# Nanobody recognition of an allene oxide cyclase barrel-like domain

A surface built from β-strands can set hydrophobic side chains right beside carboxylates. A binder must then cover the former without stripping water from the latter, or else supply polar partners in return. This was the problem posed by an allene oxide cyclase barrel-like domain-containing protein from Propionibacteriales, here paired with a 123-residue nanobody. Nothing was measured experimentally; all structures and binding effects were computational predictions.

Target sequence: MTAVLGSAAAVCAFSIPAASANSPAQHFVQDATGDVLDCGSVVYSITSGSIKLVLHEGTSASGNTNVTGTVTTQAVVAKDEAGNVYSVRGTEWFGATENAQQGTFQATFTAELQVVAKGSGRVDNVKVMEHITIVNDNVNEFDFGTCVAP

Starting nanobody: QVQLQESGGGLVQAGGSLRLSCAASGQTDFIVIMGWFRQAPGKEREFVALIFLFFGRTYYADSVQGRFTISRDNAETTVYLQMNSLKPEDTAVYYCAAKALFRISPSGLFDYWGQGTQVTVSS

Folding the sequences together gives this model.
Amino acid sequence: MTAVLGSAAAVCAFSIPAASANSPAQHFVQDATGDVLDCGSVVYSITSGSIKLVLHEGTSASGNTNVTGTVTTQAVVAKDEAGNVYSVRGTEWFGATENAQQGTFQATFTAELQVVAKGSGRVDNVKVMEHITIVNDNVNEFDFGTCVAP
Amino acid sequence: QVQLQESGGGLVQAGGSLRLSCAASGQTDFIVIMGWFRQAPGKEREFVALIFLFFGRTYYADSVQGRFTISRDNAETTVYLQMNSLKPEDTAVYYCAAKALFRISPSGLFDYWGQGTQVTVSS
Repeated sequence: MTAVLGSAAAVCAFSIPAASANSPAQHFVQDATGDVLDCGSVVYSITSGSIKLVLHEGTSASGNTNVTGTVTTQAVVAKDEAGNVYSVRGTEWFGATENAQQGTFQATFTAELQVVAKGSGRVDNVKVMEHITIVNDNVNEFDFGTCVAP
Repeated sequence: QVQLQESGGGLVQAGGSLRLSCAASGQTDFIVIMGWFRQAPGKEREFVALIFLFFGRTYYADSVQGRFTISRDNAETTVYLQMNSLKPEDTAVYYCAAKALFRISPSGLFDYWGQGTQVTVSS
């Protein structure tokens, strides 16, 4: 009853407006210059273009809070370490779910991006899935980043 | 690119308080998660607190629940860790970390890490 310690509600007072059921989609656009797609053996550095995020939040009938977001590329250009130039197109999706009664939080990040050279077509395909689960003080994560170099 | 800079560490007596800050700079608009981890000598880095920036949701390790509070500055990408009722076992280097969308890393969920700030709690 009394102290709502560690409650997400208490901290949300200082955040972007807390989600309510059926919140309208939020849209954000960011200059992507300076971003990096690091495939280990090949690093693609973004030199121009932007990315757009469309974000949704809602609460299910069971009381779970759900967030989904989609990131898409807009005219994104990259270069590798040798200076070769590519276009980057595709989507990153993320989803998060919180069940405050059970104290669980999950988030999944998935990307499918194509790296395309003029005259050569697709030279790489970046697939990543990352997952985080928090139950009390346990954080689990894994990464399946996959890049197909030319 | 994003740079993370921690500040606010130091020496404090048990039962005291400290407030850590982590300022993110650079291309920060698509940072979705920021958090605090800590590492004591000879131990693995452990989760302390996390904030999901778009909605301000917070999560804490059980060992700090009720004593530590993570928060953010709405105008800038800066997060804080308010640490109250400190215990000697809270002594560690505290690291800020961030996850950004449209960033692919070969390791781990978090894409960016700060250099760390020392917190020492004396008995």

In the starting model, CDR1 lay against target Gln30, CDR2 spread phenylalanines across the strands, and CDR3 reached from target Ile51 to Glu141. Each variant was made from the best design so far, the incumbent, and compared with it. Residues belong to the nanobody unless introduced as the target's.

## 1. Phenylalanine 102 to tyrosine

Predicted binding after mutation of phenylalanine 102 to tyrosine was greatly reduced. In CDR3, Phe102 had nestled among target Ile51, Val71, Thr73 and Leu113. The variant could not be placed reliably, but a hydroxyl was plausibly costly to bury in such nonpolar surroundings.

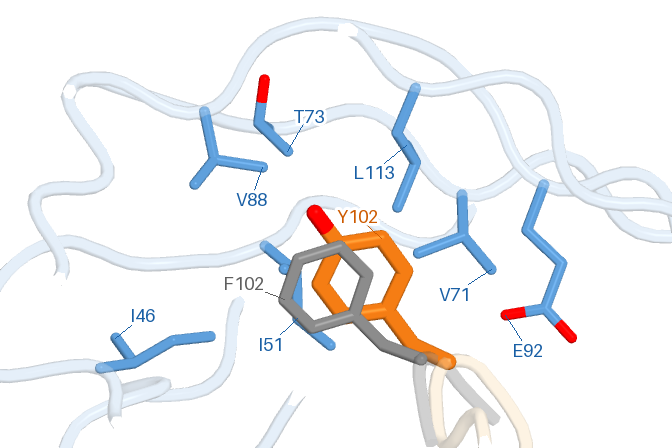
Phenylalanine 102 (gray) to tyrosine (orange), with target residues including Ile51, Val71 and Leu113 in blue. The close-ups each come from a single predicted structure, whose polar contacts are dashed; a bond that most other predictions lack is treated as absent in the text.

## 2. Tyrosine 59 to methionine, serine 107 to asparagine

If tyrosine 59 became methionine and serine 107 asparagine, the prediction ran, binding would probably be about the same. In CDR2, Tyr59 had touched target Phe105 and hydrogen-bonded to target Glu98. In a shifted pose, Met59 met target Asp137 instead, while position 107 remained peripheral. New contacts by Arg57 and Arg103 may have compensated. Neither mutation was kept.

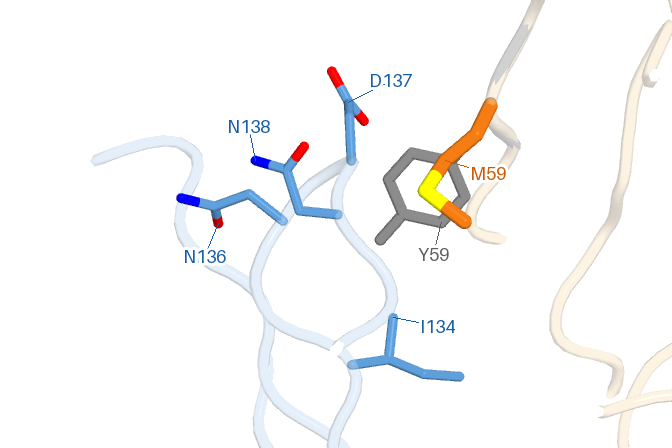
Tyrosine 59 to methionine near target Ile134 and Asp137, with the old binder laid onto the new pose.

## 3. Valine 32 to phenylalanine, glycine 56 to histidine

For the variant combining valine 32 to phenylalanine with glycine 56 to histidine, the modelled interface bound about as well as before. In CDR1, Phe32 kept target Phe109 and added target Phe94, while His56 found no lasting partner. The pose moved and Gln27 lost a hydrogen bond, perhaps cancelling the gain. The incumbent stood.

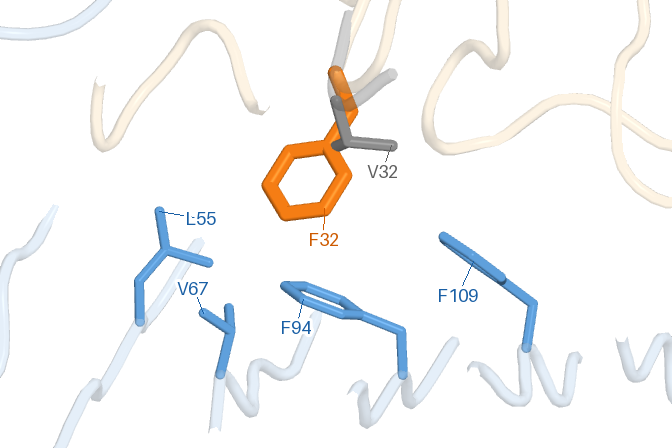
Valine 32 to phenylalanine beside target Phe94 and Phe109.

## 4. Leucine 101 to valine

With leucine 101 changed to valine, the nanobody was predicted to outbind the incumbent by a wide margin. This CDR3 leucine had touched target Leu53, Val71, Glu92, Phe94 and Phe109, of which valine retained only Val71 and Glu92. The shorter side chain may have let the binder settle more favorably: in the new pose, Phe30 reached target Ala32 and Asp35, and Leu50 reached target Phe105. Val101 was carried forward.

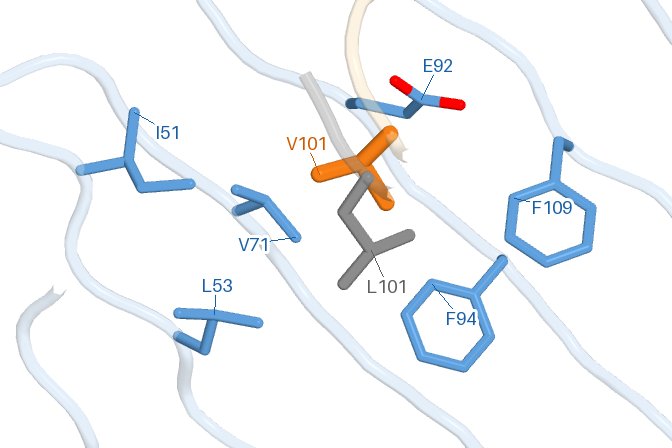
Leucine 101 to valine among target Leu53, Val71, Glu92 and Phe94.

## 5. Phenylalanine 102 to tyrosine, proline 106 to alanine

Computed binding after mutation of phenylalanine 102 to tyrosine and proline 106 to alanine fell sharply. Tyr102 occupied the same pocket and kept the backbone hydrogen bond, but lost packing against target Thr91 and Glu92. The salt bridge from Arg103 to target Asp35 also disappeared. Position 106 only grazed target Asp143 in either form, so tyrosine, harmful alone in variant 1, was the likelier cause.

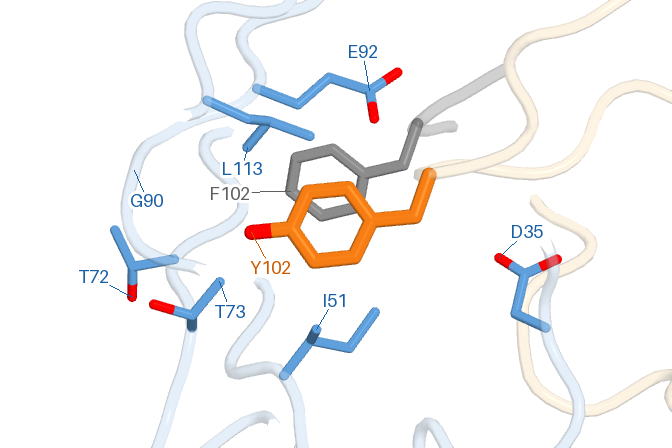
Phenylalanine 102 to tyrosine among target Ile51, Thr73, Glu92 and Leu113.

## 6. Phenylalanine 102 to lysine

Were phenylalanine 102 changed to lysine, binding would be expected to suffer severely. No dependable pose emerged. Although target Glu92 lay nearby, a flexible, charged chain was presumably a poor substitute for a ring enclosed by target Ile51, Val71 and Leu113.

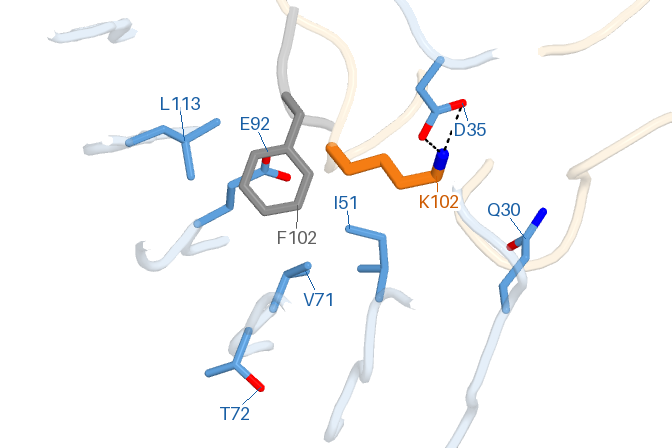
Phenylalanine 102 to lysine with target Ile51, Val71, Glu92 and Leu113.

## 7. Isoleucine 104 to arginine, leucine 109 to proline

For the variant pairing isoleucine 104 to arginine with leucine 109 to proline, predicted binding was essentially no different. In CDR3, Arg104 gave up packing against target Cys39, Val126 and Gly145. Pro109 traded target Phe109 and Ile132 for target Val139 and Glu141, losing a backbone hydrogen bond to the latter. The contacts did not explain this tolerance, and neither mutation was retained.

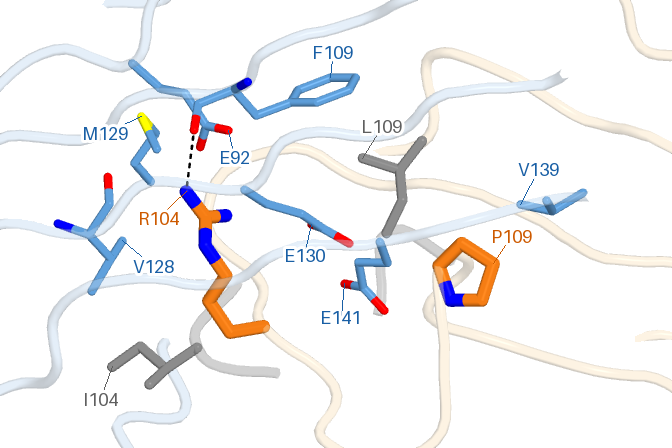
Isoleucine 104 to arginine and leucine 109 to proline near target Val128, Val139 and Glu141.

## 8. Phenylalanine 55 to histidine

With phenylalanine 55 changed to histidine, the nanobody fell far short of the incumbent in predicted binding. Phe55 in CDR2 had spanned target Gln26, Leu55, His56, Glu57 and Val67. Histidine touched only target Val67 and Phe105 in an altered pose, suggesting that a smaller, more polar ring held this patch poorly.

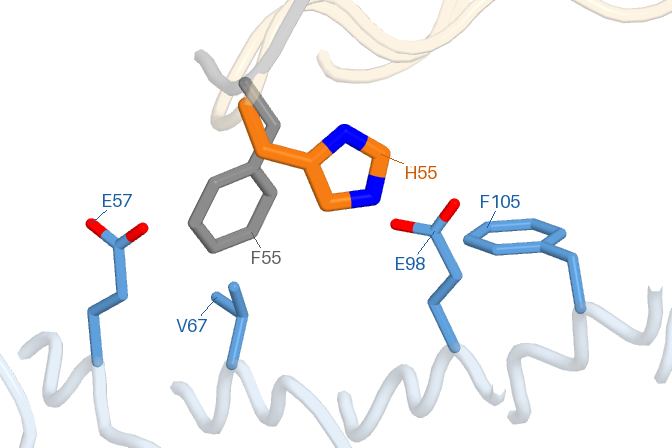
Phenylalanine 55 to histidine near target Glu57, Val67 and Phe105, with the old binder laid onto the new pose.

## 9. Lysine 99 to leucine, phenylalanine 102 to isoleucine

Modelled binding after mutation of lysine 99 to leucine and phenylalanine 102 to isoleucine was much weaker. Leucine could not reproduce the salt bridge from Lys99 to target Glu130, and isoleucine offered less surface than the Phe102 ring. With both changed together and the pose uncertain, their contributions could not be separated.

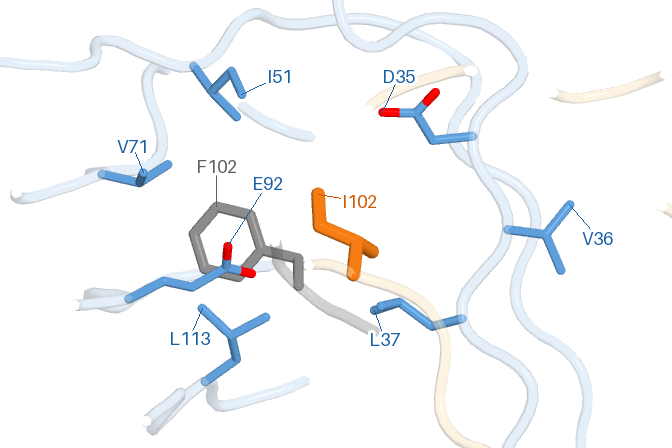
Phenylalanine 102 to isoleucine with target Ile51, Val71 and Leu113.

## 10. Phenylalanine 54 to aspartate

If phenylalanine 54 became aspartate, the model indicated, binding would probably be badly compromised. The CDR2 ring had rested on target Phe28, Leu53 and Leu55, whereas aspartate scarcely reached the surface. A short, strongly hydrated carboxylate probably left that hydrophobic patch uncovered.

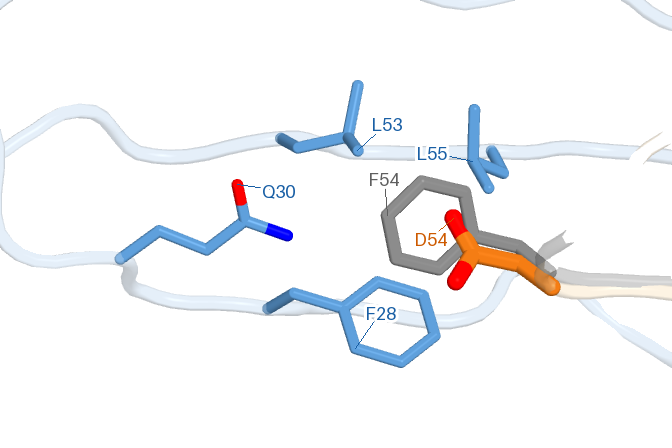
Phenylalanine 54 to aspartate opposite target Phe28, Leu53 and Leu55.

## 11. Valine 101 to isoleucine

For the valine 101 to isoleucine variant, the computed interface bound far worse. Isoleucine regained target Leu53 and Phe94 but left target Glu92. The pose shifted, separating Phe54 from target Phe28 and breaking a backbone hydrogen bond between Asp29 and target Gln30. Since both leucine and isoleucine trailed valine, one extra carbon seemed too much here.

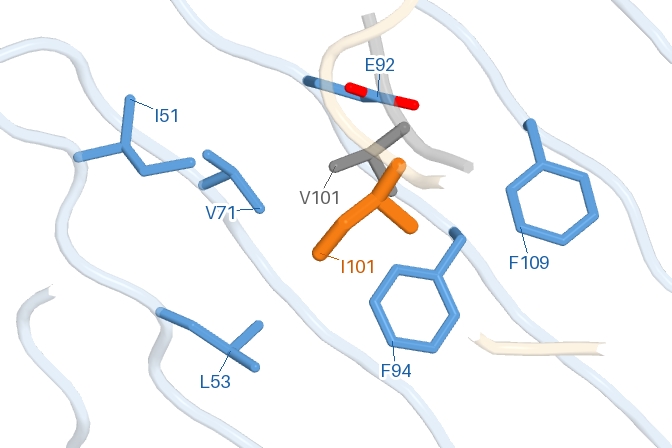
Valine 101 to isoleucine among target Leu53, Val71 and Phe94.

## 12. Arginine 103 to proline

With arginine 103 changed to proline, the nanobody was predicted to underperform the incumbent. Proline still touched target Asp35 but could not form arginine's salt bridge to it, and neighboring Phe102 lost target Thr91 and Leu113 as the pose moved. Either the missing charge or the constrained CDR3 backbone could have been responsible.

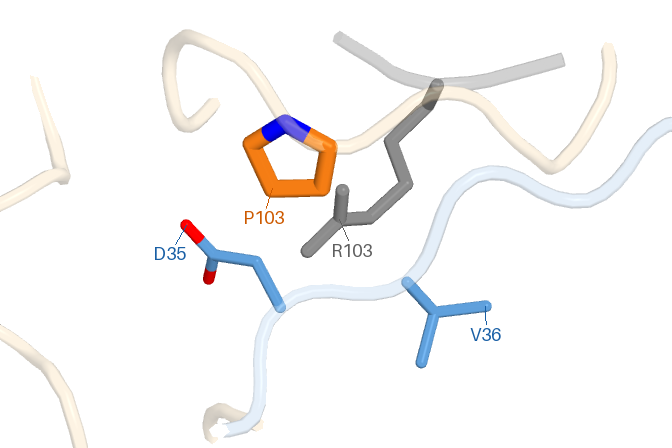
Arginine 103 to proline beside target Asp35 and Val36.

## 13. Phenylalanine 52 to tyrosine

Predicted binding after mutation of phenylalanine 52 to tyrosine dropped steeply. Both rings at this CDR2 position lay against target Val67, Ala96 and Phe105, so local contacts offered no explanation. Desolvating the hydroxyl may have contributed, as may reduced packing by Phe102 and a lost backbone hydrogen bond between Asp62 and target Asp137.

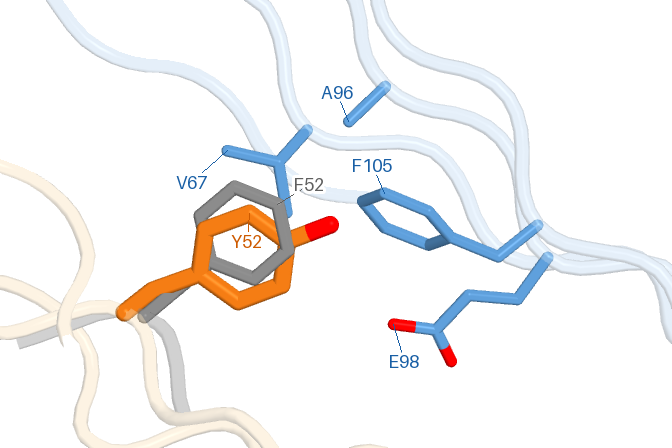
Phenylalanine 52 to tyrosine with target Val67, Ala96 and Phe105.

## 14. Phenylalanine 54 to leucine, tyrosine 59 to asparagine

Were phenylalanine 54 changed to leucine and tyrosine 59 to asparagine, much weaker binding would be expected. Leu54 retained only target Leu55. Asn59 merely brushed target Glu98 and Phe105 and lacked tyrosine's hydrogen bond to the backbone of target Gly103. Both mutations reduced coverage by CDR2, and neither could be blamed alone.

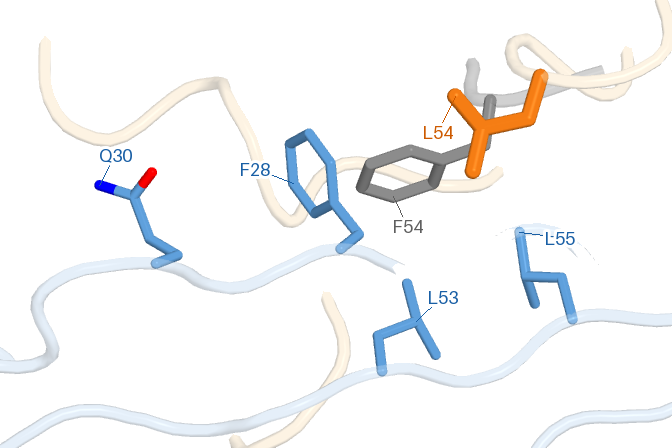
Phenylalanine 54 to leucine opposite target Phe28, Leu53 and Leu55.

## 15. Phenylalanine 54 to tyrosine

For the phenylalanine 54 to tyrosine variant, the modelled interface bound much like the incumbent's. Tyr54 preserved packing against target Phe28, Leu53 and Leu55 and hydrogen-bonded to target Gln30, although Asp29 lost its own bond to that residue. Unlike those at positions 52 and 102, this hydroxyl apparently found a partner, which may explain its tolerance. Phe54 stayed.

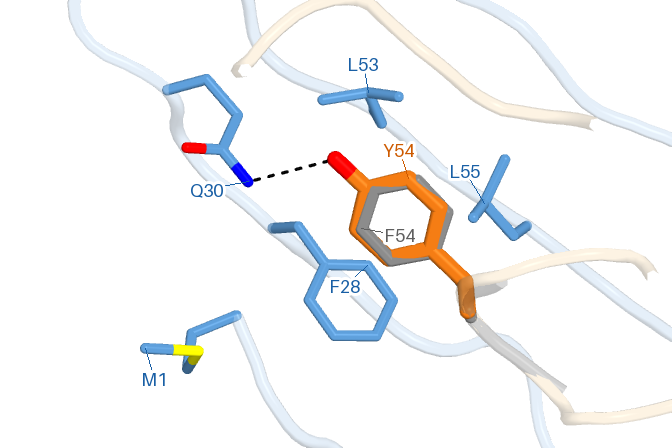
Phenylalanine 54 to tyrosine with target Phe28, Gln30, Leu53 and Leu55.

## 16. Phenylalanine 55 to lysine

With phenylalanine 55 changed to lysine, the nanobody lagged far behind the incumbent in computed binding. Of the ring's former partners only target Glu57 remained, and no salt bridge formed. A nearby opposite charge seemingly could not replace hydrophobic contact with target Leu55 and Val67.

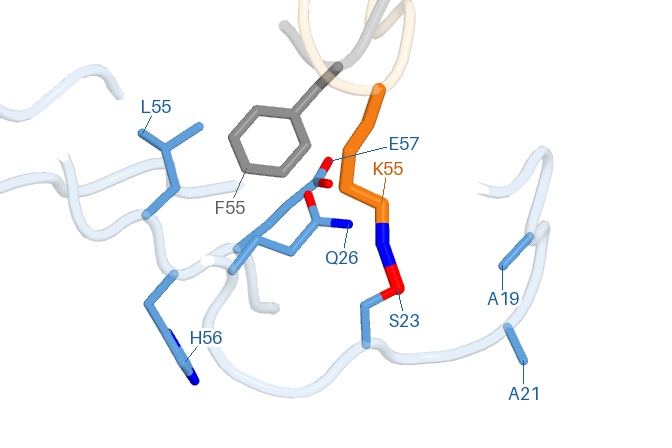
Phenylalanine 55 to lysine near target Gln26, Leu55 and Glu57.

## 17. Aspartate 29 to asparagine

Predicted binding after mutation of aspartate 29 to asparagine improved. This CDR1 residue kept its packing and backbone hydrogen bond with target Gln30 and added a hydrogen bond to the backbone of target Asp31. An amide of nearly the same shape supplied a donor and removed a negative charge near an acidic residue, and either could have helped. Asn29 joined Val101 in the incumbent.

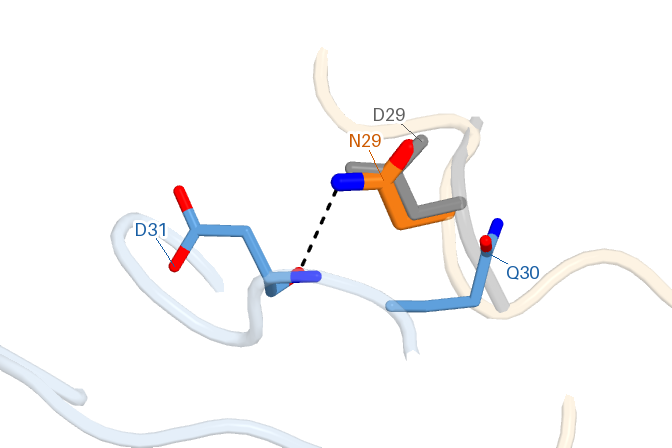
Aspartate 29 to asparagine beside target Gln30 and Asp31.

## 18. Isoleucine 33 to methionine, phenylalanine 55 to isoleucine

If isoleucine 33 became methionine and phenylalanine 55 isoleucine, the prediction ran, binding would probably improve. Met33 in CDR1 touched target Phe109, as its predecessor had. Ile55 released target Gln26 and His56 but held target Leu55, Glu57 and Val67, suggesting that hydrophobicity mattered more there than aromaticity. Phe52 also gained target Phe94, and Arg57 gained target Val67. Both mutations were kept, though neither could be credited separately.

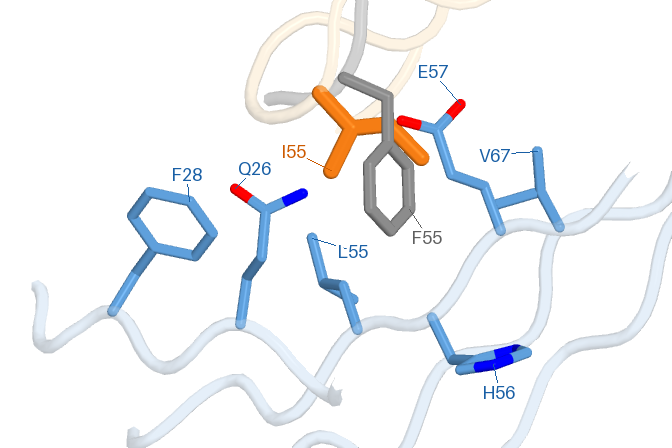
Phenylalanine 55 to isoleucine with target Leu55, Glu57 and Val67.

## The resulting design

The best design carried Asn29, Met33, Ile55 and Val101. Its interface was modelled with confidence, and it was predicted to bind far better than the starting nanobody.

Final sequence: QVQLQESGGGLVQAGGSLRLSCAASGQTNFIVMMGWFRQAPGKEREFVALIFLFIGRTYYADSVQGRFTISRDNAETTVYLQMNSLKPEDTAVYYCAAKAVFRISPSGLFDYWGQGTQVTVSS

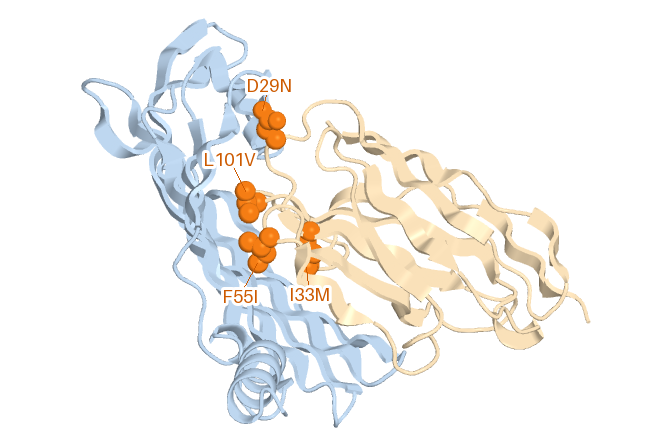
The final complex, with the target pale blue, the binder pale orange and side chains that differ from the start as orange spheres.

## What the target asks of a binder

The predictions favored closely fitted hydrophobic side chains in CDR2 and CDR3. In CDR3, that meant phenylalanine at 102, among target Ile51, Val71 and Leu113, beside a compact valine at 101. In CDR2, it meant phenylalanine at 52, an aromatic ring at 54 over target Phe28, Leu53 and Leu55, and a nonpolar residue at 55.

Around this core, the favored design gave the target's acidic residues polar partners. Asn29 bonded to the backbone of target Asp31, Arg103 paired with target Asp35, and Lys99, never mutated alone, bridged target Glu92 and Glu130.

The predictions argued against charge at 54, 55 or 102, histidine at 55, proline at 103, and hydroxyls at 52 or 102. They also disfavored extra bulk at 101, where the side chain that touched less of the target gave the better modelled binding.